Reading a nanobody interface with a PemK/MazF toxin

The starting design is a nanobody that the model cannot place with confidence on its target, a type II toxin-antitoxin system PemK/MazF family toxin from Methanosarcinaceae. All structures and binding effects here are computed, not measured.

Target: MPPRYKKGDVVVLPFPYTDMTASKTRPVLVVAHPRGTNVIVSQITSQQARKDEYAVSLTKEDFAEGSLPRASFVKANMIMTLAEDMILTKTGVVDKDKMKDIENKLVRIFTQ

Starting nanobody: EVQLVESGGGLVQPGGSLRLSCAASGFTFSFYHMSWVRQAPGKGLEWIGRIDPSGGTVYNPSLQSLVTISRDNSKNTLYLQMNSLRAEDTATYYCARHDLYSGKMDYWGQGTTVTVSS

Backbone model:
């Protein structure tokens, strides 16, 4: 089966439902698609942490396709595995140069 | 500019049904969770439910048997189907967009008024 999502895709996930009137969603970046139906993702936030060495800026210019509505940060250290079926929609694709920066950050996290 | 425009309100008899629409523009509708909220005269806001980009819904438990929320992403339109209407359903009905990051309702329409009366 061809994968529905691949490295570089920015997608939207659902979030926990503790407040019925609040819908907490989060854009995430697909950083890997191992064989099977799971993806590995890094969180995306619009809030900058000035001392977060693992944050990589993500702006409109960094997208090959699509976009996000605000300047954002990929939190390379905030990683999880999830089923592709949890993904609600795709908002864009990060360009090659920015993806390389993110990959370099991930390599450092896993080899330091 | 983000715009949400509700329509389909009006006078309806008790026991009747009504379908409201919300036309969205100025943003990529298909990325966002959307909600319906109502306000009866002289009362506070009452959340009806929301729908995610893929069509999954969550409802206020007190209303879930009476309403159905749907969306057509190709038409940038959100819908509210209401059945078995009663006088207490008289209200102004609003659609609202949930911010992609915080999840809070950040843009609201001006509302459409539903009056349930004999």
């Amino acid at each position: 089966m061809p994968p529905r999502y691949k490295k570089g895709d920015v997608v939207v996930l659902p979030f926990p439902y503790t407040d019925m009137t609040a819908s907490k969603t989060r854009p995430v970046l697909v950083v890997a698609h191992p064989r099977g139906t799971n993806v590995i993702v890094s969180q995306i936030t619009s809030q900058q942490a000035r001392k977060d060495e693992y944050a990589v800026s993500l702006t409109k210019e960094d997208f090959a396709e699509g976009s996000l509505p605000r300047a954002s940060f990929v939190k390379a250290n905030m990683i999880m595995t999830l089923a592709e079926d949890m993904i609600l929609t795709k908002t864009g694709v990060v360009d090659k140069d920015k993806m390389k920066d993110i990959e370099n950050k991930l390599v450092r996290i896993f080899t330091q | 500019e983000v715009q949400l425009v509700e329509s389909g309100g009006g006078l309806v008899q008790p026991g009747g049904s009504l379908r409201l629409s919300c036309a969205a523009s100025g943003f990529t509708f298909s990325f966002y969770h959307m909600s319906w909220v109502r306000q009866a005269p002289g009362k506070g806001l009452e959340w009806i439910g929301r729908i995610d980009p893929s069509g999954g819904t969550v409802y206020n438990p007190s209303l879930q048997s009476l309403v159905t929320i749907s969306r057509d992403n190709s038409k940038n339109t959100l819908y509210l189907q209401m059945n078995s209407l009663r006088a207490e359903d008289t209200a102004t009905y609003y659609c609202a967009r949930h911010d992609l990051y915080s999840g809070k309702m950040d843009y609201w329409g001006q509302g459409t008024t539903v009056t349930v009366s004999s």

Residues are numbered sequentially along each chain, without an antibody scheme. Each design makes one edit to the reference, meaning the best nanobody so far.

What does H33E do in CDR1? With the starting pose uncertain, H33 has no contacts to rely on.

Result: Predicted affinity rises sharply, and this design becomes the reference. E33 rests against target S23 and hydrogen-bonds to it, which may help fix the nanobody's orientation.

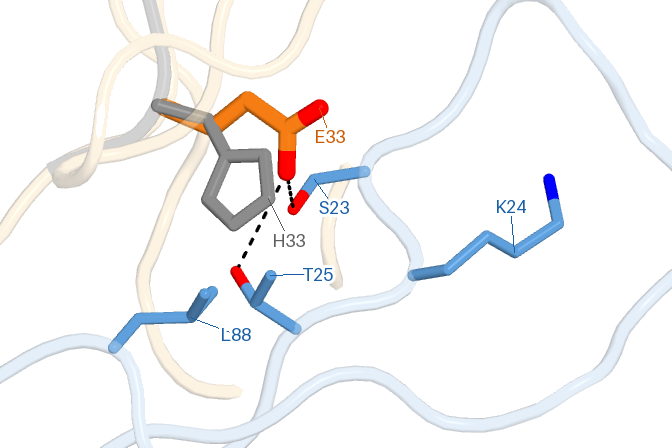
H33E, with the old side chain in gray, the new one in orange, and target S23, K24, T25 and L88 in blue. These views use one predicted model apiece and draw its polar contacts as dashes; the description keeps to bonds found in a majority of the models.

How does S102N fare in CDR3? The backbone of S102 hydrogen-bonds to target R26.

Result: Predicted affinity holds about level, so S102 stays. N102 only grazes R26, and its longer side chain appears to offer nothing useful.

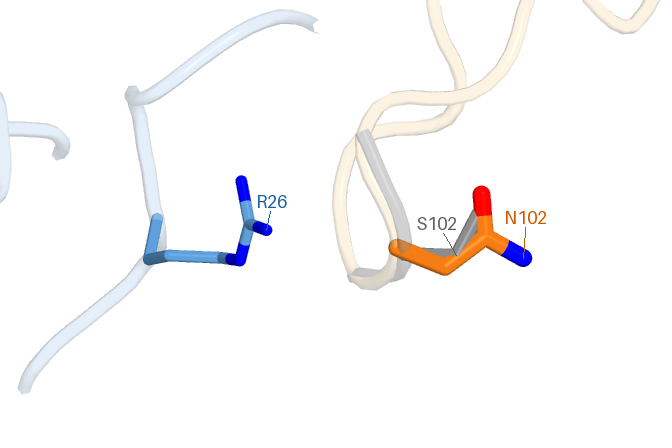
S102N beside target R26.

What about L100F? In CDR3, L100 lies against target P69.

Result: Predicted affinity falls. F100 reaches target V12, P27, L68, P69 and T91, but binder P53 loses touch with target L88. The ring may gain its contacts at the expense of the fit elsewhere.

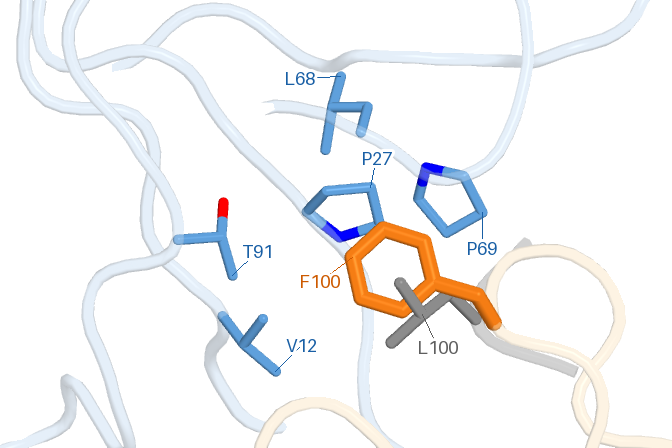
L100F with target V12, P27, L68, P69 and T91.

What happens next door with Y101H? Y101 packs against target P27, T45, S46, P69 and R70. It hydrogen-bonds to S72 and the R70 backbone, while its own backbone bonds to R26.

Result: The edit lowers predicted affinity. H101 keeps the R26 and S72 bonds but packs only against T45 and S46, suggesting that the smaller ring underfills the site.

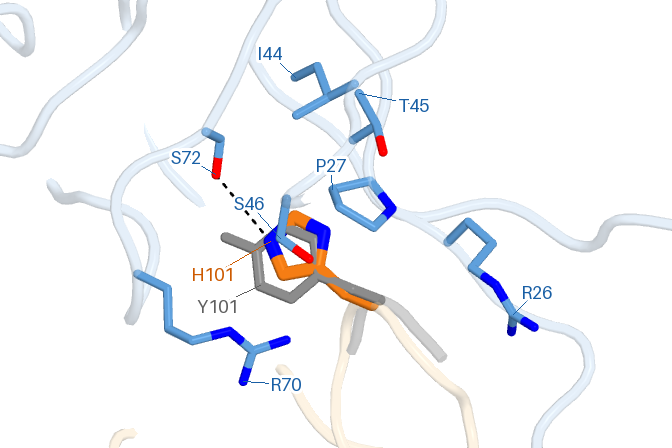
Y101H among target R26, P27, T45, S46, R70 and S72.

How does G103L affect CDR3? G103 shares a backbone-to-backbone hydrogen bond with target S23.

Result: Predicted affinity drops. L103 meets target K24, but the S23 bond disappears. Binder E33 switches from target S23 to the T25 backbone, binder R50 gains a bond to the target T21 backbone, and binder W47 leaves target M20. Making room for leucine probably shifts this whole region.

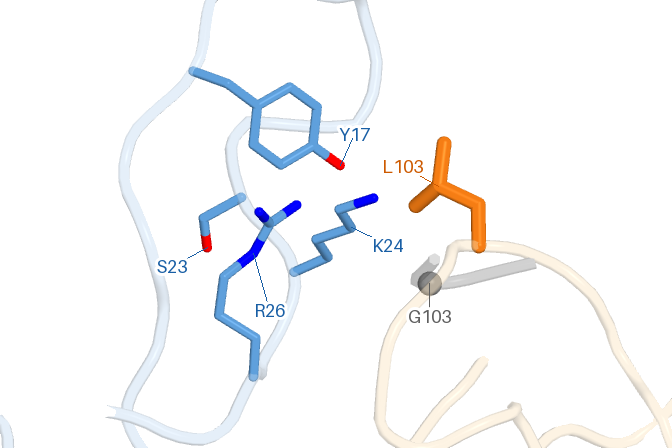
G103L near target Y17, S23, K24 and R26.

What follows from Y101D? It puts an acid where tyrosine spans the target surface from P27 to R70 and S72.

Result: Predicted affinity falls steeply, and the model no longer settles on a pose. Aspartate is probably too short to replace the ring's packing, and its charge would be costly to bury.

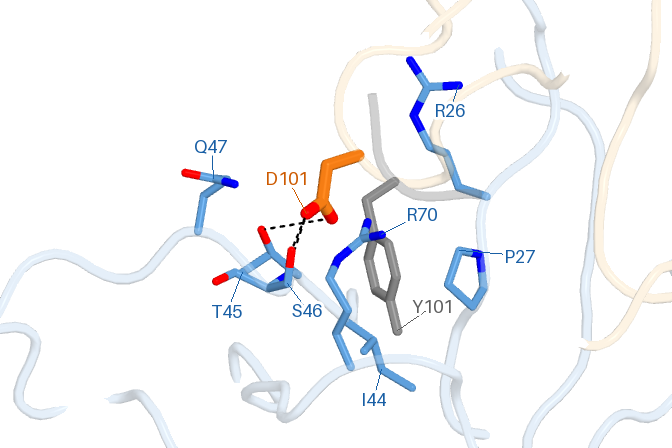
Y101D with target R26, P27, T45, S46 and R70.

What does R50K change in CDR2? R50 hydrogen-bonds to the backbone of target M20 and sits near target K24, which is also positive.

Result: There is little change in predicted affinity, and R50 remains. K50 bonds to the target backbone at M20 and A22, so either basic residue seems able to serve.

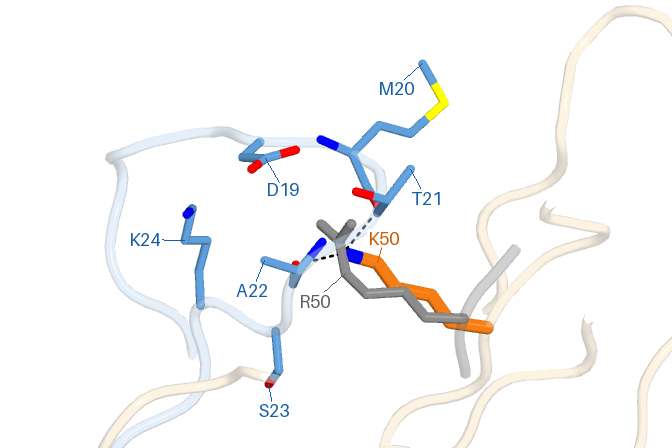
R50K beside target M20, A22 and K24.

How does F31R play out in CDR1? The F31 ring leans on target T91.

Result: Predicted affinity declines. R31 still packs there and hydrogen-bonds to T91 and the target S67 backbone, but binder P53 parts from target L88 and T89. The new bonds apparently do not repay the lost packing.

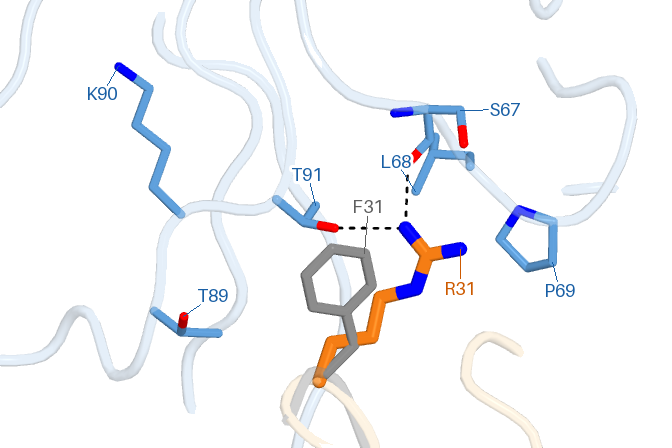
F31R with target S67, T89 and T91.

And F31W? This places a larger ring where phenylalanine meets target T91.

Result: Predicted affinity rises, and W31 joins E33 in the reference. The tryptophan covers target S67, L68, P69 and T91, while binder L100 gains target V12. A broad, flat surface seems to suit this patch.

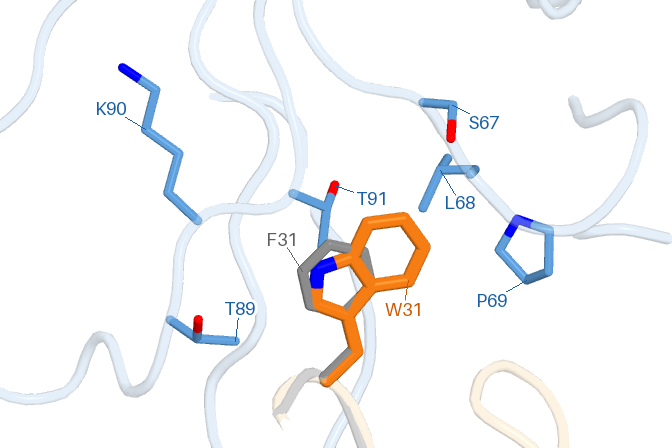
F31W with target S67, L68, P69 and T91.

What is the effect of Y101Q? A flexible amide replaces the ring that sits among target P27, T45, S46, P69 and R70.

Result: Predicted affinity falls a long way. Q101 keeps the backbone bond to R26 and packs only against P27 and R70. Binder W31 also loses target S67, L68 and P69, suggesting that the tyrosine helps seat CDR1 too.

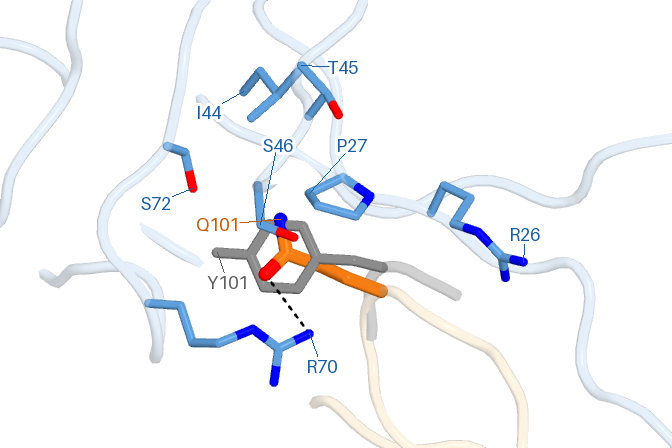
Y101Q among target R26, P27, T45, S46, R70 and S72.

How does CDR2 respond to P53F? P53 nestles against target L88 and T89.

Result: Predicted affinity drops sharply, leaving no dependable pose. Phenylalanine may be too bulky here, or the loop may need proline's rigidity.

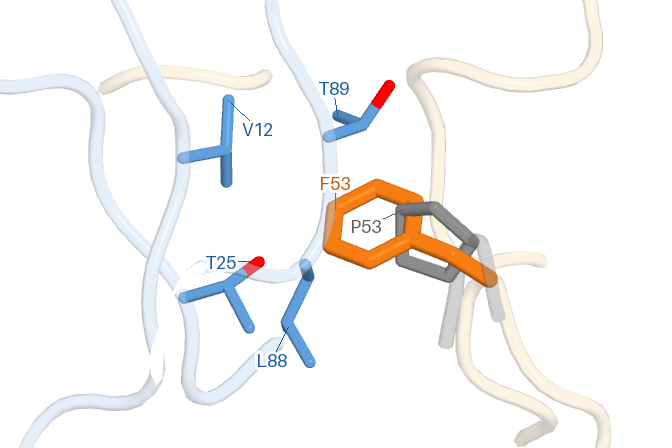
P53F near target V12, T25, L88 and T89.

What about the adjacent edit, S54R? S54 makes only glancing contact with target L88.

Result: This raises predicted affinity, and R54 is carried forward in the reference. It lies along L88 and hydrogen-bonds to the target backbone at D85 and I87. Arginine's length probably lets it pack while delivering donors to backbone carbonyls beyond serine's reach.

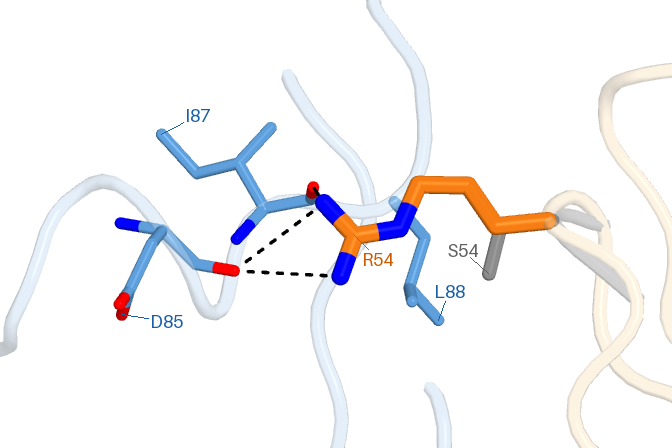
S54R beside target D85, I87 and L88.

What does D99Y do in CDR3? D99 forms a salt bridge with target R70.

Result: A large fall in predicted affinity follows. Y99 hydrogen-bonds to R70, but the charge pairing is gone, as is the bond from binder Y101 to the R70 backbone. The aspartate may both attract R70 and hold it in position.

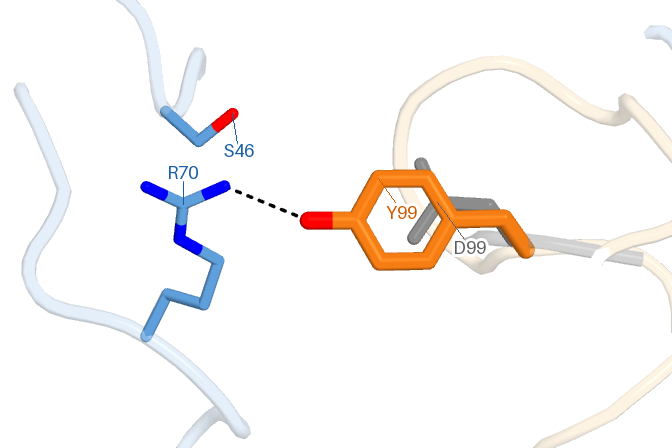
D99Y with target S46 and R70.

How does W31T compare? W31 stretches across target S67, L68, P69 and T91.

Result: Predicted affinity is much lower. T31 touches only target T89 and T91, and binder L100 loses target V12 and P27. Threonine looks too small to cover the patch or support the nearby packing.

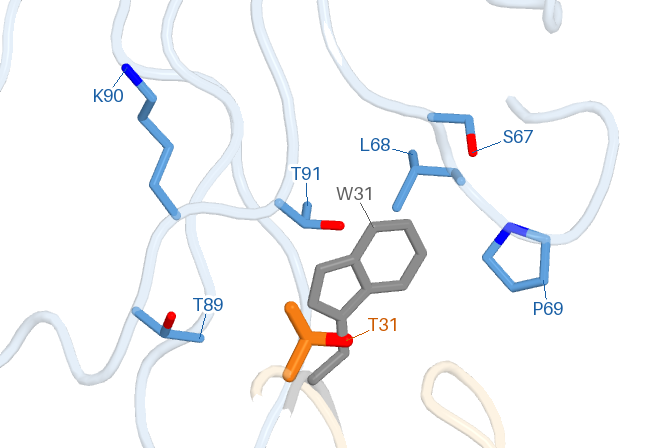
W31T with target S67, L68, P69, T89 and T91.

What happens with R54M? R54 contacts target L88 and bonds to the backbone of D85 and I87.

Result: Predicted affinity falls. M54 preserves the L88 packing without the hydrogen bonds, which suggests that arginine's polar tip matters as well as its length.

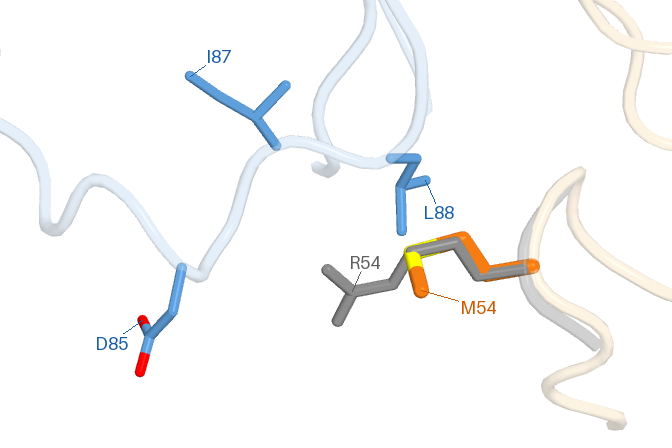
R54M beside target D85, I87 and L88.

What comes of H98T in CDR3? H98 rests on target A22 and S23 and hydrogen-bonds to the S23 backbone.

Result: Predicted affinity is essentially unchanged, and the reference keeps H98. T98 has no lasting target contact, binder L100 loses target P27, and binder R50 picks up target S23. The contacts do not readily explain why these losses cost so little.

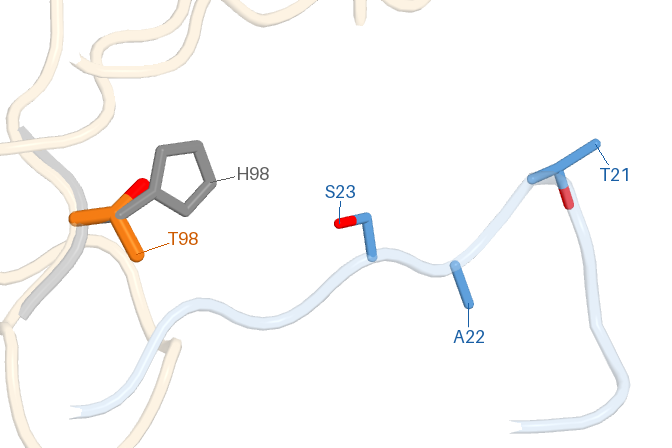
H98T near target T21, A22 and S23.

How does W31Y fare? Another aromatic takes the place of the tryptophan that bridges target T91 and the loop from S67 to P69.

Result: Predicted affinity goes down. Y31 packs against T91 and bonds to its backbone but misses the loop, so coverage seems more valuable here than an added hydrogen bond.

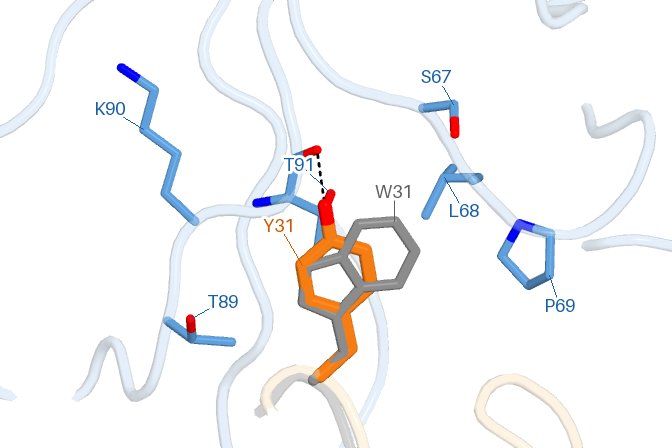
W31Y with target S67, L68, P69 and T91.

What does S30H change in CDR1? S30 just brushes target T89.

Result: Predicted affinity scarcely moves, so S30 is retained. H30 hydrogen-bonds to T89, perhaps merely replacing a similar bond to water.

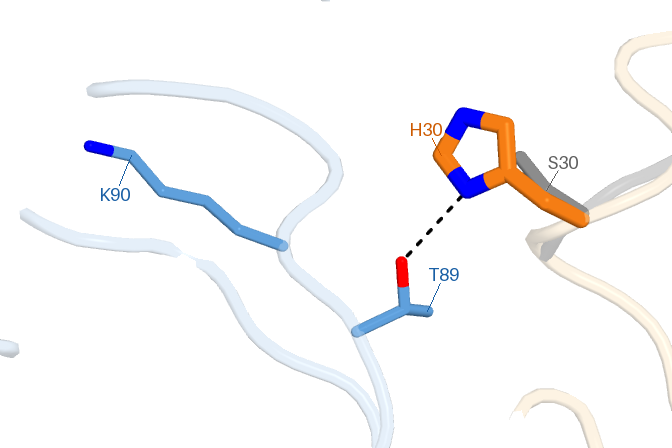
S30H beside target T89 and K90.

What does L100F do with W31 and R54 present? L100 now contacts target V12, P27 and P69.

Result: Predicted affinity stays about the same, and L100 remains. F100 adds target L68 and T91, giving the same contacts as when this edit lowered predicted affinity. This time binder P53 keeps its packing, which may account for the difference.

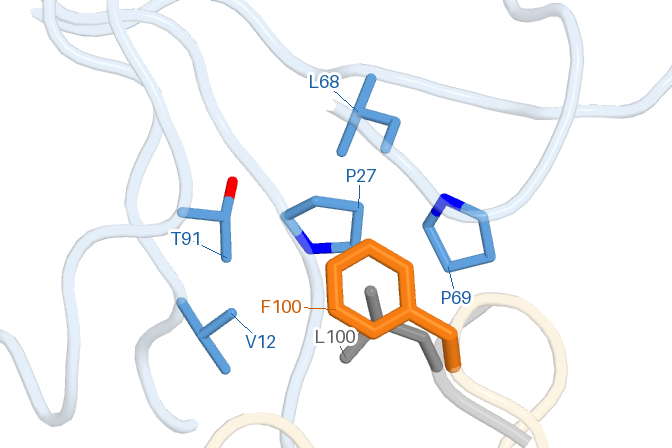
L100F among target V12, P27, L68, P69 and T91.

The best design overall is H33E+F31W+S54R. Its predicted affinity is far above that of the start, and its interface is modelled with moderate confidence.

Best design: EVQLVESGGGLVQPGGSLRLSCAASGFTFSWYEMSWVRQAPGKGLEWIGRIDPRGGTVYNPSLQSLVTISRDNSKNTLYLQMNSLRAEDTATYYCARHDLYSGKMDYWGQGTTVTVSS

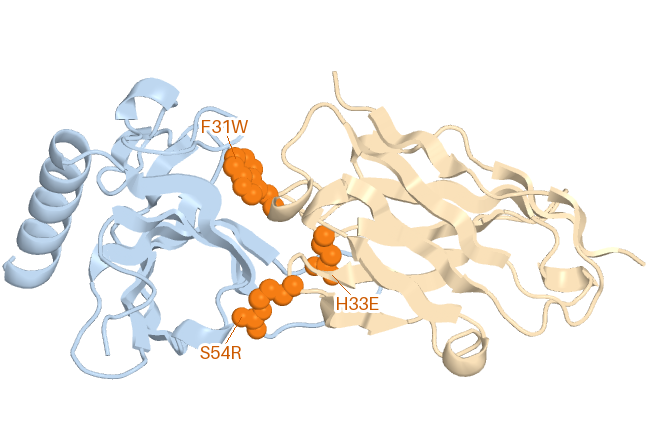
The whole complex, with the target in pale blue, the nanobody in pale orange and the side chains changed by H33E+F31W+S54R as orange spheres.

Against this target, the predictions favor large aromatics at two binder positions: tryptophan at 31 to span target S67 to P69 and T91, and tyrosine at 101 to combine broad packing with hydrogen bonds. They also favor well-placed polar groups, with binder E33 meeting target S23, binder D99 pairing with target R70, and binder R54 reaching the target backbone at D85 and I87. Compact residues suit positions 53 and 103, where proline fits against target L88 and T89 and glycine bonds to the target S23 backbone.

The predictions argue against smaller rings or nonaromatic residues at 31 and 101, added bulk at 53 and 103, and removing the charged groups at 54 and 99. Phenylalanine offers no advantage over leucine at 100, while positions 30, 50, 98 and 102 tolerate the edits tried without benefit. New contacts appear most useful when the existing packing stays intact.